User: The target is an AraC effector-binding domain-containing protein from Pararobbsia, possibly just one domain of it: MDAQHAFELAPPRFEHGPERKIAGFGERYRHGAVEGIPGLWYRFAPLIGKVPHQAGSVTYGVCYGGDETSFDYLAGVEVSSHVGLDETFRTVTLPATEYAVFTHRGHVSGIHQTFEMIWGRWLPESGRQFAQSPMFERYGEAFDPATSSGDVEIWCPLQT

The starting design is a 65-residue minibinder: MRRRRRDWAKREFREFVKSPSFQKLKRAAEKAEDDGGDPALAVVLVRALFGSLLYFLYLLVTGDR

Predicted complex (target, then binder):
Amino acid sequence: MDAQHAFELAPPRFEHGPERKIAGFGERYRHGAVEGIPGLWYRFAPLIGKVPHQAGSVTYGVCYGGDETSFDYLAGVEVSSHVGLDETFRTVTLPATEYAVFTHRGHVSGIHQTFEMIWGRWLPESGRQFAQSPMFERYGEAFDPATSSGDVEIWCPLQT
Amino acid sequence: MRRRRRDWAKREFREFVKSPSFQKLKRAAEKAEDDGGDPALAVVLVRALFGSLLYFLYLLVTGDR
Repeated sequence: MDAQHAFELAPPRFEHGPERKIAGFGERYRHGAVEGIPGLWYRFAPLIGKVPHQAGSVTYGVCYGGDETSFDYLAGVEVSSHVGLDETFRTVTLPATEYAVFTHRGHVSGIHQTFEMIWGRWLPESGRQFAQSPMFERYGEAFDPATSSGDVEIWCPLQT
Repeated sequence: MRRRRRDWAKREFREFVKSPSFQKLKRAAEKAEDDGGDPALAVVLVRALFGSLLYFLYLLVTGDR
């Protein structure tokens, strides 16, 4: 596994992402108390492909609404409309803005290194700052288990 | 400046990565992916792993004023 052995964060691409409506299961967590996030994905995963007005098969993990004590997390899919969603669903709108997009392409064992390289190396060297708006992961071909270890994108909104 | 917040967030990240709960989740995700036994479980565990770590990156921008 060359990428894992010589672990390197690929340079990000810069993309003006479109506005996206994300619907799924969401909860609010206190800072430092994120043990519920795995459970959220366990509960949401069976609904992937079955959400009213679901647009595509890509799944999203979204941090938003953060303040000094807490933040929201949503495990979801893009929808073209929030009409017909029952009250168990939460929604978030991802703004149309500039993002730095990082891709994790290695084995899952190297996942923490990807995050550490973003905040510890890329961000300080970049001259950029992240914006206070939704930050999210985008999971490509979510229904192909053979590719689950290579195509996770981390979308970090940029201050302009 | 938010240097204390950034230093605290980085320290919390390193502590979390070493924690038994994260290591258990990580080993489960690695095993599910390596074994090829239950692909749906592997997908869920990988998403849970990434989602748990995204928070620490997001923490860098919360309350930055």

Where does it sit?

Reply: Its third helix lies between the target helices bearing Pro38 and Phe115, against strands carrying Cys63, Met135 and Tyr139. Its first two helices cover the target's Val108 to Trp119 stretch. Every structure, gain, loss and neutral effect here is computed, not measured. Each mutant is built on and compared with the reference, the best design so far.

User: What does D34N do to the binder?

Reply: It is predicted to be tolerated. Asn34 keeps Asp34's hydrogen bond to target His107, so the charge seems unnecessary. The reference stays.

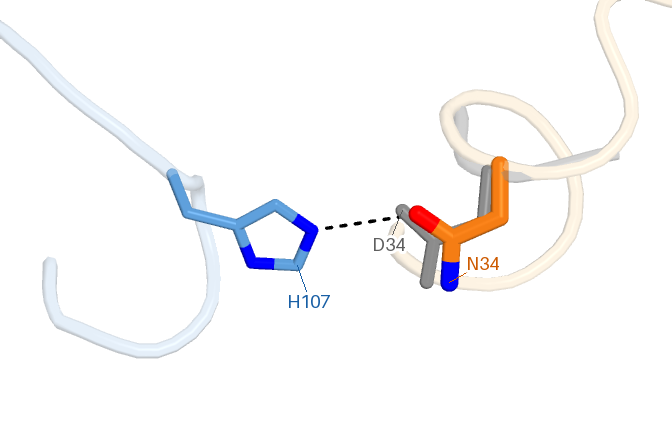
D34N beside target His107, with the old side chain gray, the new one orange and target residues blue. In every panel, a dashed line is a polar contact in that particular model; a bond that most other predictions lack is treated as absent in the text.

User: And F13M with L57M?

Reply: The calculation disfavors the pair, so it is dropped. Phe13 packs against target His112, Phe115, Glu116 and Trp119, whereas Met13 only grazes the site. Met57 loses Leu57's contacts with target Trp119 and Phe130, and binder Arg14 loses its salt bridge to target Glu116. Flexible methionines probably cover Trp119 poorly, though neither replacement is tested alone.

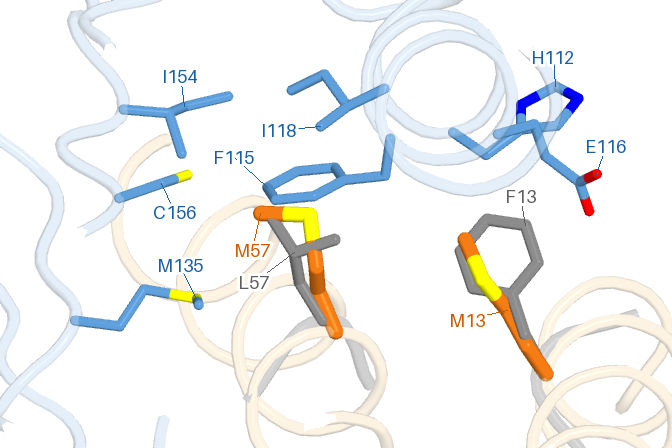
F13M and L57M near target His112, Phe115, Glu116, Ile118 and Met135.

User: What about E30F and L54M?

Reply: Together they are predicted to be neutral and are not kept. Met54 preserves leucine's packing from target Cys63 to Glu137. Phe30 retains target Val108 and Ser109 but gives up His107.

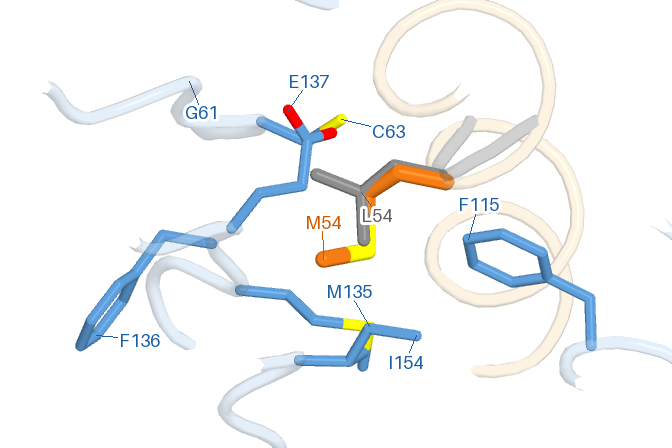
L54M among target Cys63, Phe115, Met135, Phe136 and Glu137.

User: How do L25M and L53K fare?

Reply: They are predicted to be severely damaging and are discarded. The mutant has no reliable placement on the target. In the reference, Leu25 touches target Pro38, and Leu53 nestles against target Ile111, His112 and Phe115. Burying lysine's charge in that largely hydrophobic patch is the likelier cause, but the pair isn't separated.

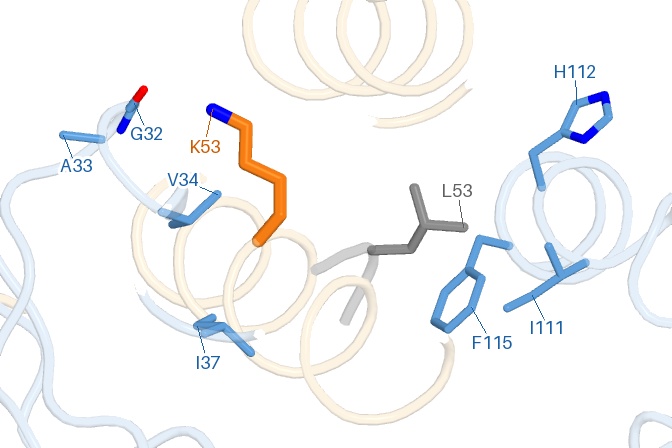
L53K, overlaid on the reference pose, near target Ile111, His112 and Phe115.

User: What happens with F22Y and F50A?

Reply: The calculation favors this mutant, which becomes the reference. Tyr22 brushes target His112, where Phe22 has no stable partner. Phe50 fills a pocket including target His104, Ile111, Phe115 and Tyr139, while Ala50 packs only on Tyr139. Binder Ala29 and Glu33 gain contacts with target Val108. Helix 2 may settle better, but the contacts don't clearly explain the gain.

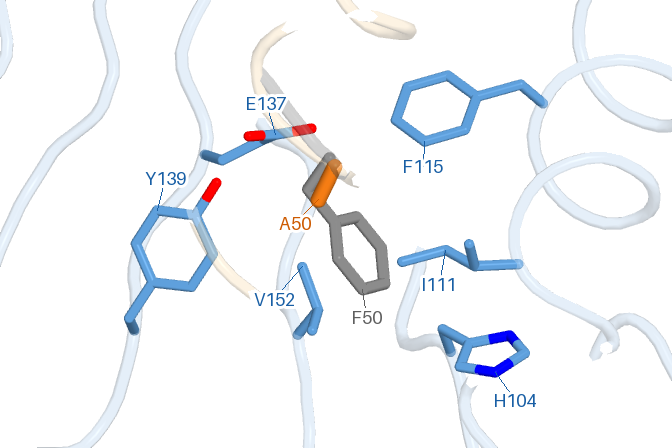
F50A facing target His104, Ile111, Phe115, Glu137, Tyr139 and Val152.

User: And G63N?

Reply: No real change is predicted, and Gly63 stays. Neither side chain at this binder loop position holds a contact with the target.

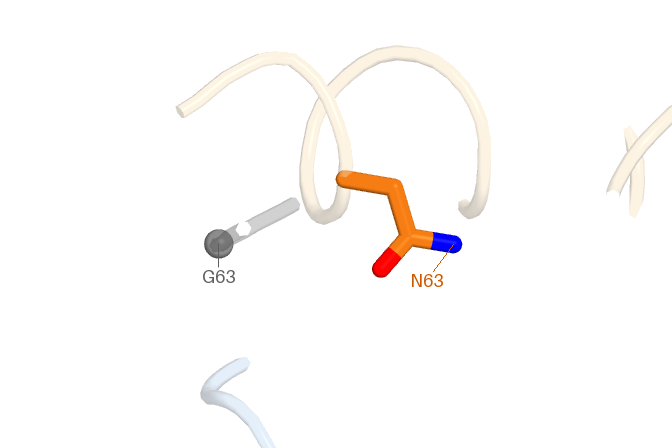
G63N, with the old binder overlaid on the new pose and no target residue close enough to draw.

User: What does S52M do?

Reply: It is predicted to be advantageous and joins the reference. Ser52, on helix 3, scarcely reaches target Val34, Ile37 and Pro38, while Met52 packs against them all. A longer, nonpolar side chain apparently fills a hydrophobic gap that serine leaves open.

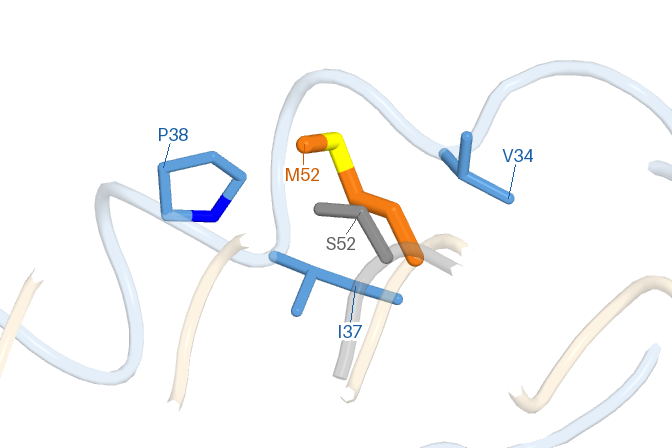
S52M beside target Val34, Ile37 and Pro38.

User: How about Y22I?

Reply: The predicted effect is negligible, so Tyr22 remains. Ile22 loses tyrosine's faint contact with target Ile111 and His112, and helix 2 trades other contacts. The ring appears dispensable.

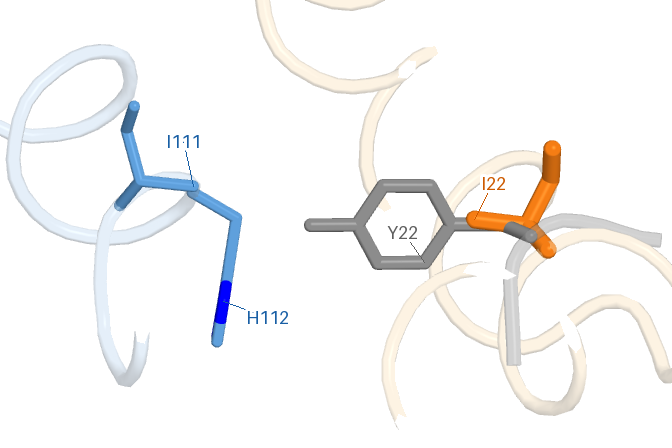
Y22I near target Ile111 and His112.

User: And R14V with A50F?

Reply: The pair is predicted to be tolerated, and the reference stands. Val14 loses arginine's now marginal contact with target Glu116 and Trp119, while Phe50 refills its pocket. The effects could cancel, but this cautions against crediting the earlier gain to Ala50 alone.

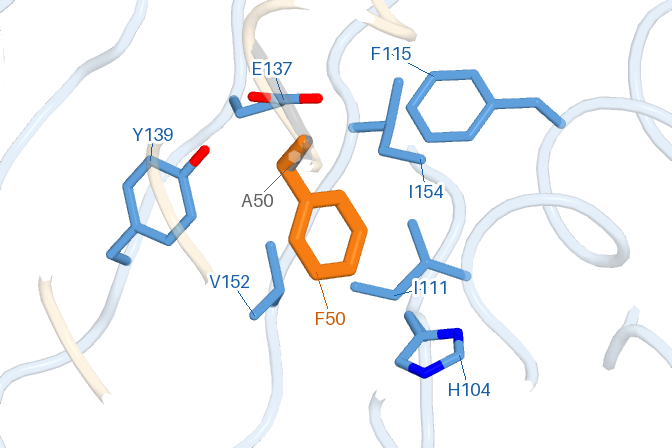
A50F among target His104, Ile111, Phe115, Tyr139 and Val152.

User: What about A48S and L57T?

Reply: The calculation shows no preference, and neither is adopted. Ser48 sits against target Pro38 as alanine does. The shorter Thr57 keeps target Phe130 and Met135 but loses Phe115, Ile118 and Trp119, suggesting that leucine's full reach is optional.

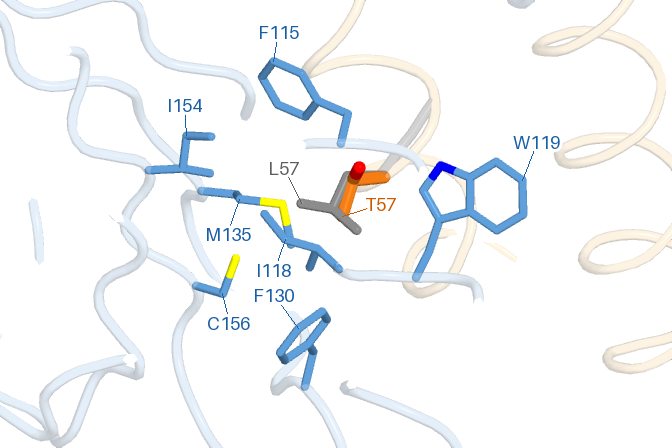
L57T near target Phe115, Ile118, Trp119, Phe130 and Met135.

User: How does Y58K fare?

Reply: It is predicted to be tolerated, without displacing the reference. Tyr58 hydrogen-bonds to the backbone of target Gly65 and Gly66. Lys58 bonds to the target's Gln132 backbone instead, and still packs on Cys63 and Met135. Its carbon chain seems to stand in for the ring while its tip finds a polar partner.

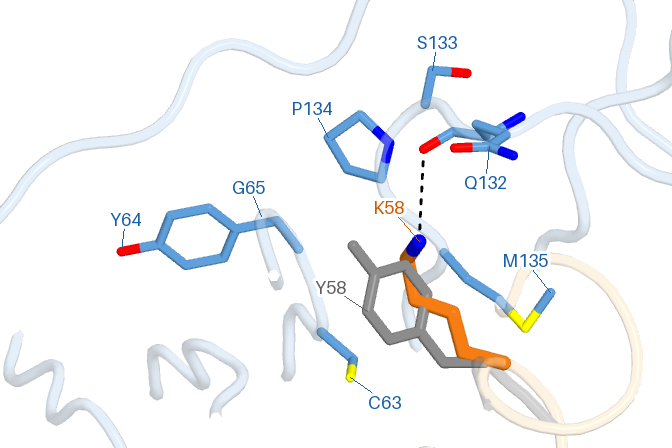
Y58K near target Cys63, Tyr64, Gly65, Gln132 and Met135.

User: And R47S?

Reply: It comes out level in the calculation, so Arg47 stays. Ser47 still touches target Trp41 and hydrogen-bonds to Thr59. It loses target Tyr139, which binder Val43 picks up, perhaps compensating.

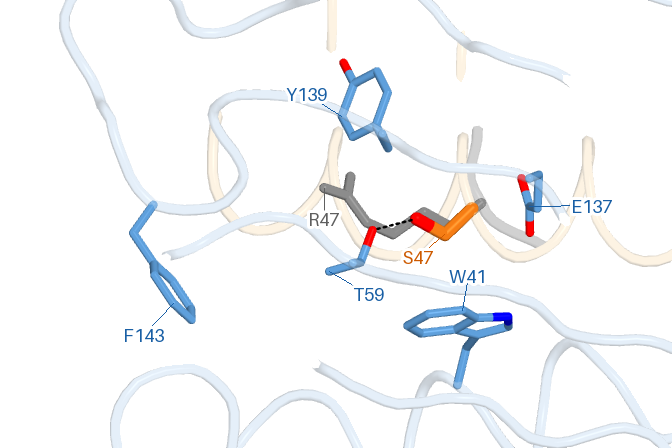
R47S near target Trp41, Thr59 and Tyr139.

User: What do S21G and L45F do?

Reply: They are predicted to make little difference and are left out. Ser21's glancing contact with target Glu35 disappears, as does Leu45's packing on target Tyr42. Both seem peripheral.

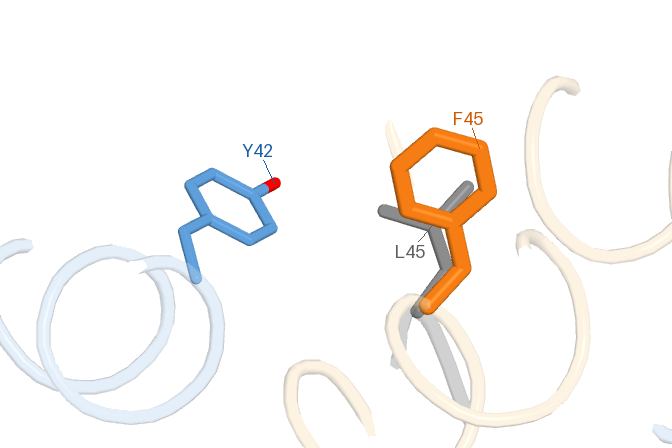
L45F beside target Tyr42.

User: And R2Y with R65I?

Reply: These terminal replacements are predicted to be neutral and aren't retained. Position 2 has no lasting target contact either way. Ile65 packs on target Gln132, which arginine only skims, to no evident benefit.

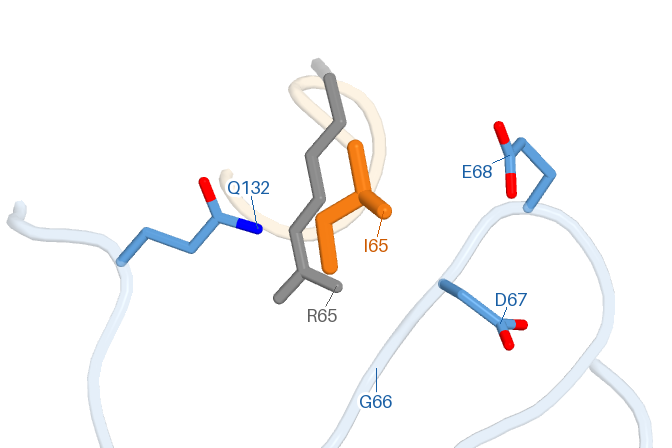
R65I near target Glu68 and Gln132.

User: What about Y22D and E30D?

Reply: The prediction is essentially unchanged, as is the reference. Asp22 hydrogen-bonds to target His112, and Asp30 adds a backbone hydrogen bond to target His107. Binder Leu25 and Ala29 lose their packing, which may offset those gains.

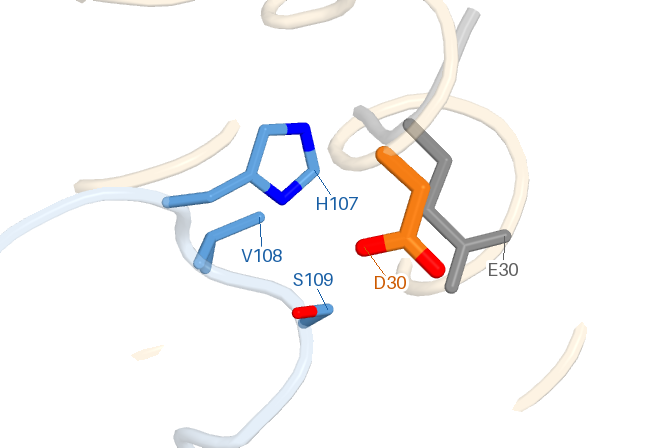
E30D beside target His107, Val108 and Ser109.

User: How does L54I do?

Reply: It is predicted to be tolerated, and Leu54 stays. Isoleucine swaps target Cys63 for Ile154 and keeps the other partners. As with methionine, the pocket seems to accept a similarly sized hydrophobe.

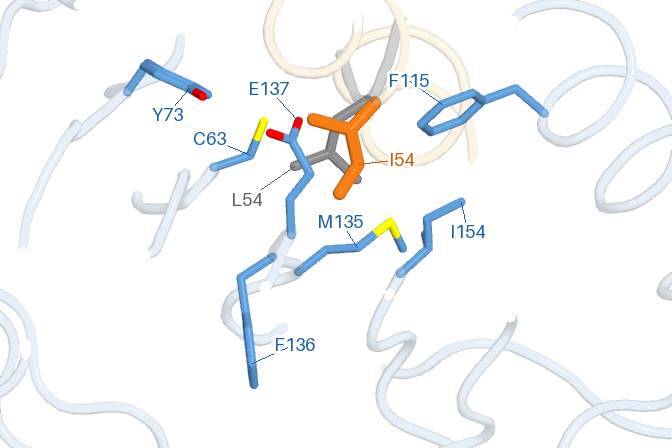
L54I among target Cys63, Phe115, Met135 and Ile154.

User: And E33I with R47K?

Reply: This mutant is favored by the calculation and becomes the reference. Ile33 gives up glutamate's hydrogen bonds to target His107 and Val108, and packs on Val108 and Pro145. Lys47 keeps arginine's contacts with target Trp41, Thr59 and Tyr139, except a backbone hydrogen bond to Trp41. Binder Val43 and Val46 also reach target Pro145, and Val46 meets Phe143. This wider nonpolar patch plausibly explains the gain, though either replacement could be responsible.

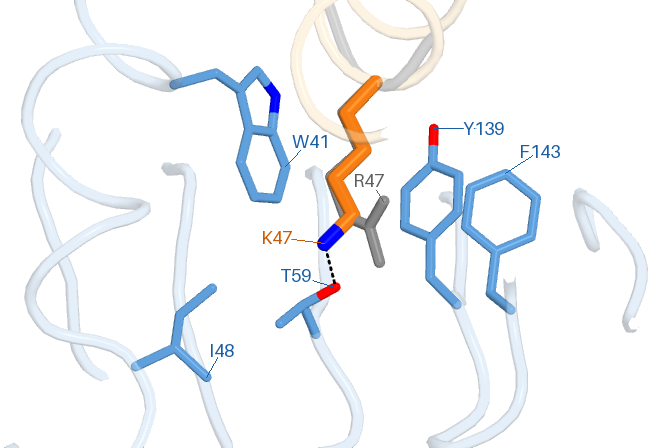
R47K near target Trp41, Thr59, Tyr139 and Phe143.

User: What about L57I and L60I?

Reply: They are predicted to be tolerated but aren't carried forward. Ile57 keeps leucine's partners apart from target Trp119, which Ile60 still covers, so the hydrophobic surface changes little.

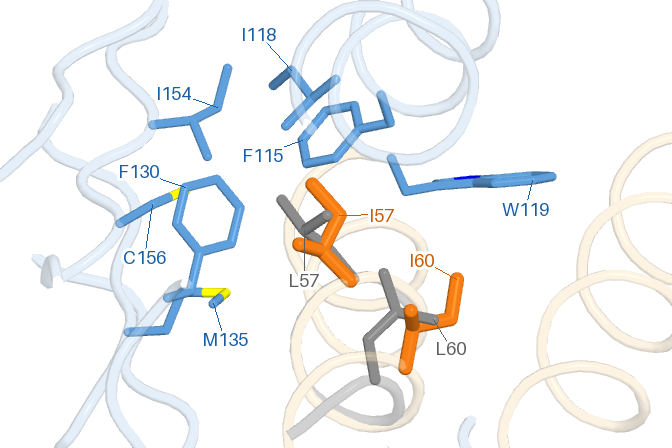
L57I and L60I near target Phe115, Ile118, Trp119, Phe130 and Met135.

User: Which design is best overall?

Reply: The one carrying F22Y, E33I, R47K, F50A and S52M. The calculation strongly favors it over the start and models its interface with confidence: MRRRRRDWAKREFREFVKSPSYQKLKRAAEKAIDDGGDPALAVVLVKALAGMLLYFLYLLVTGDR

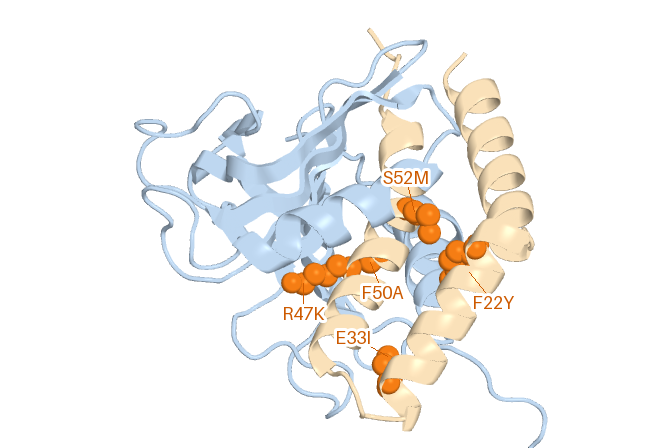
The final complex, with the target pale blue, the binder pale orange and side chains that differ from the start as orange spheres.

User: What does this target want from a binder?

Reply: The predictions favor a hydrophobic core on binder helix 3: Met52 against target Val34, Ile37 and Pro38, Leu53 against Ile111 and Phe115, and a medium-sized nonpolar residue at 54 against Met135. Binder Phe13, Leu57 and Leu60 cover target Trp119, although 57 accepts isoleucine or threonine. Ile33 with Lys47 is favored, extending the packing toward target Phe143 and Pro145.

Binder positions 47 and 58 accept varied side chains that can hydrogen-bond, 50 takes alanine or phenylalanine, and 22 and the termini are permissive. Extra hydrogen bonds around helix 2 bring no clear predicted gain. The predictions argue against a charge at 53 and against methionines at both 13 and 57, though each warning rests on a double mutant.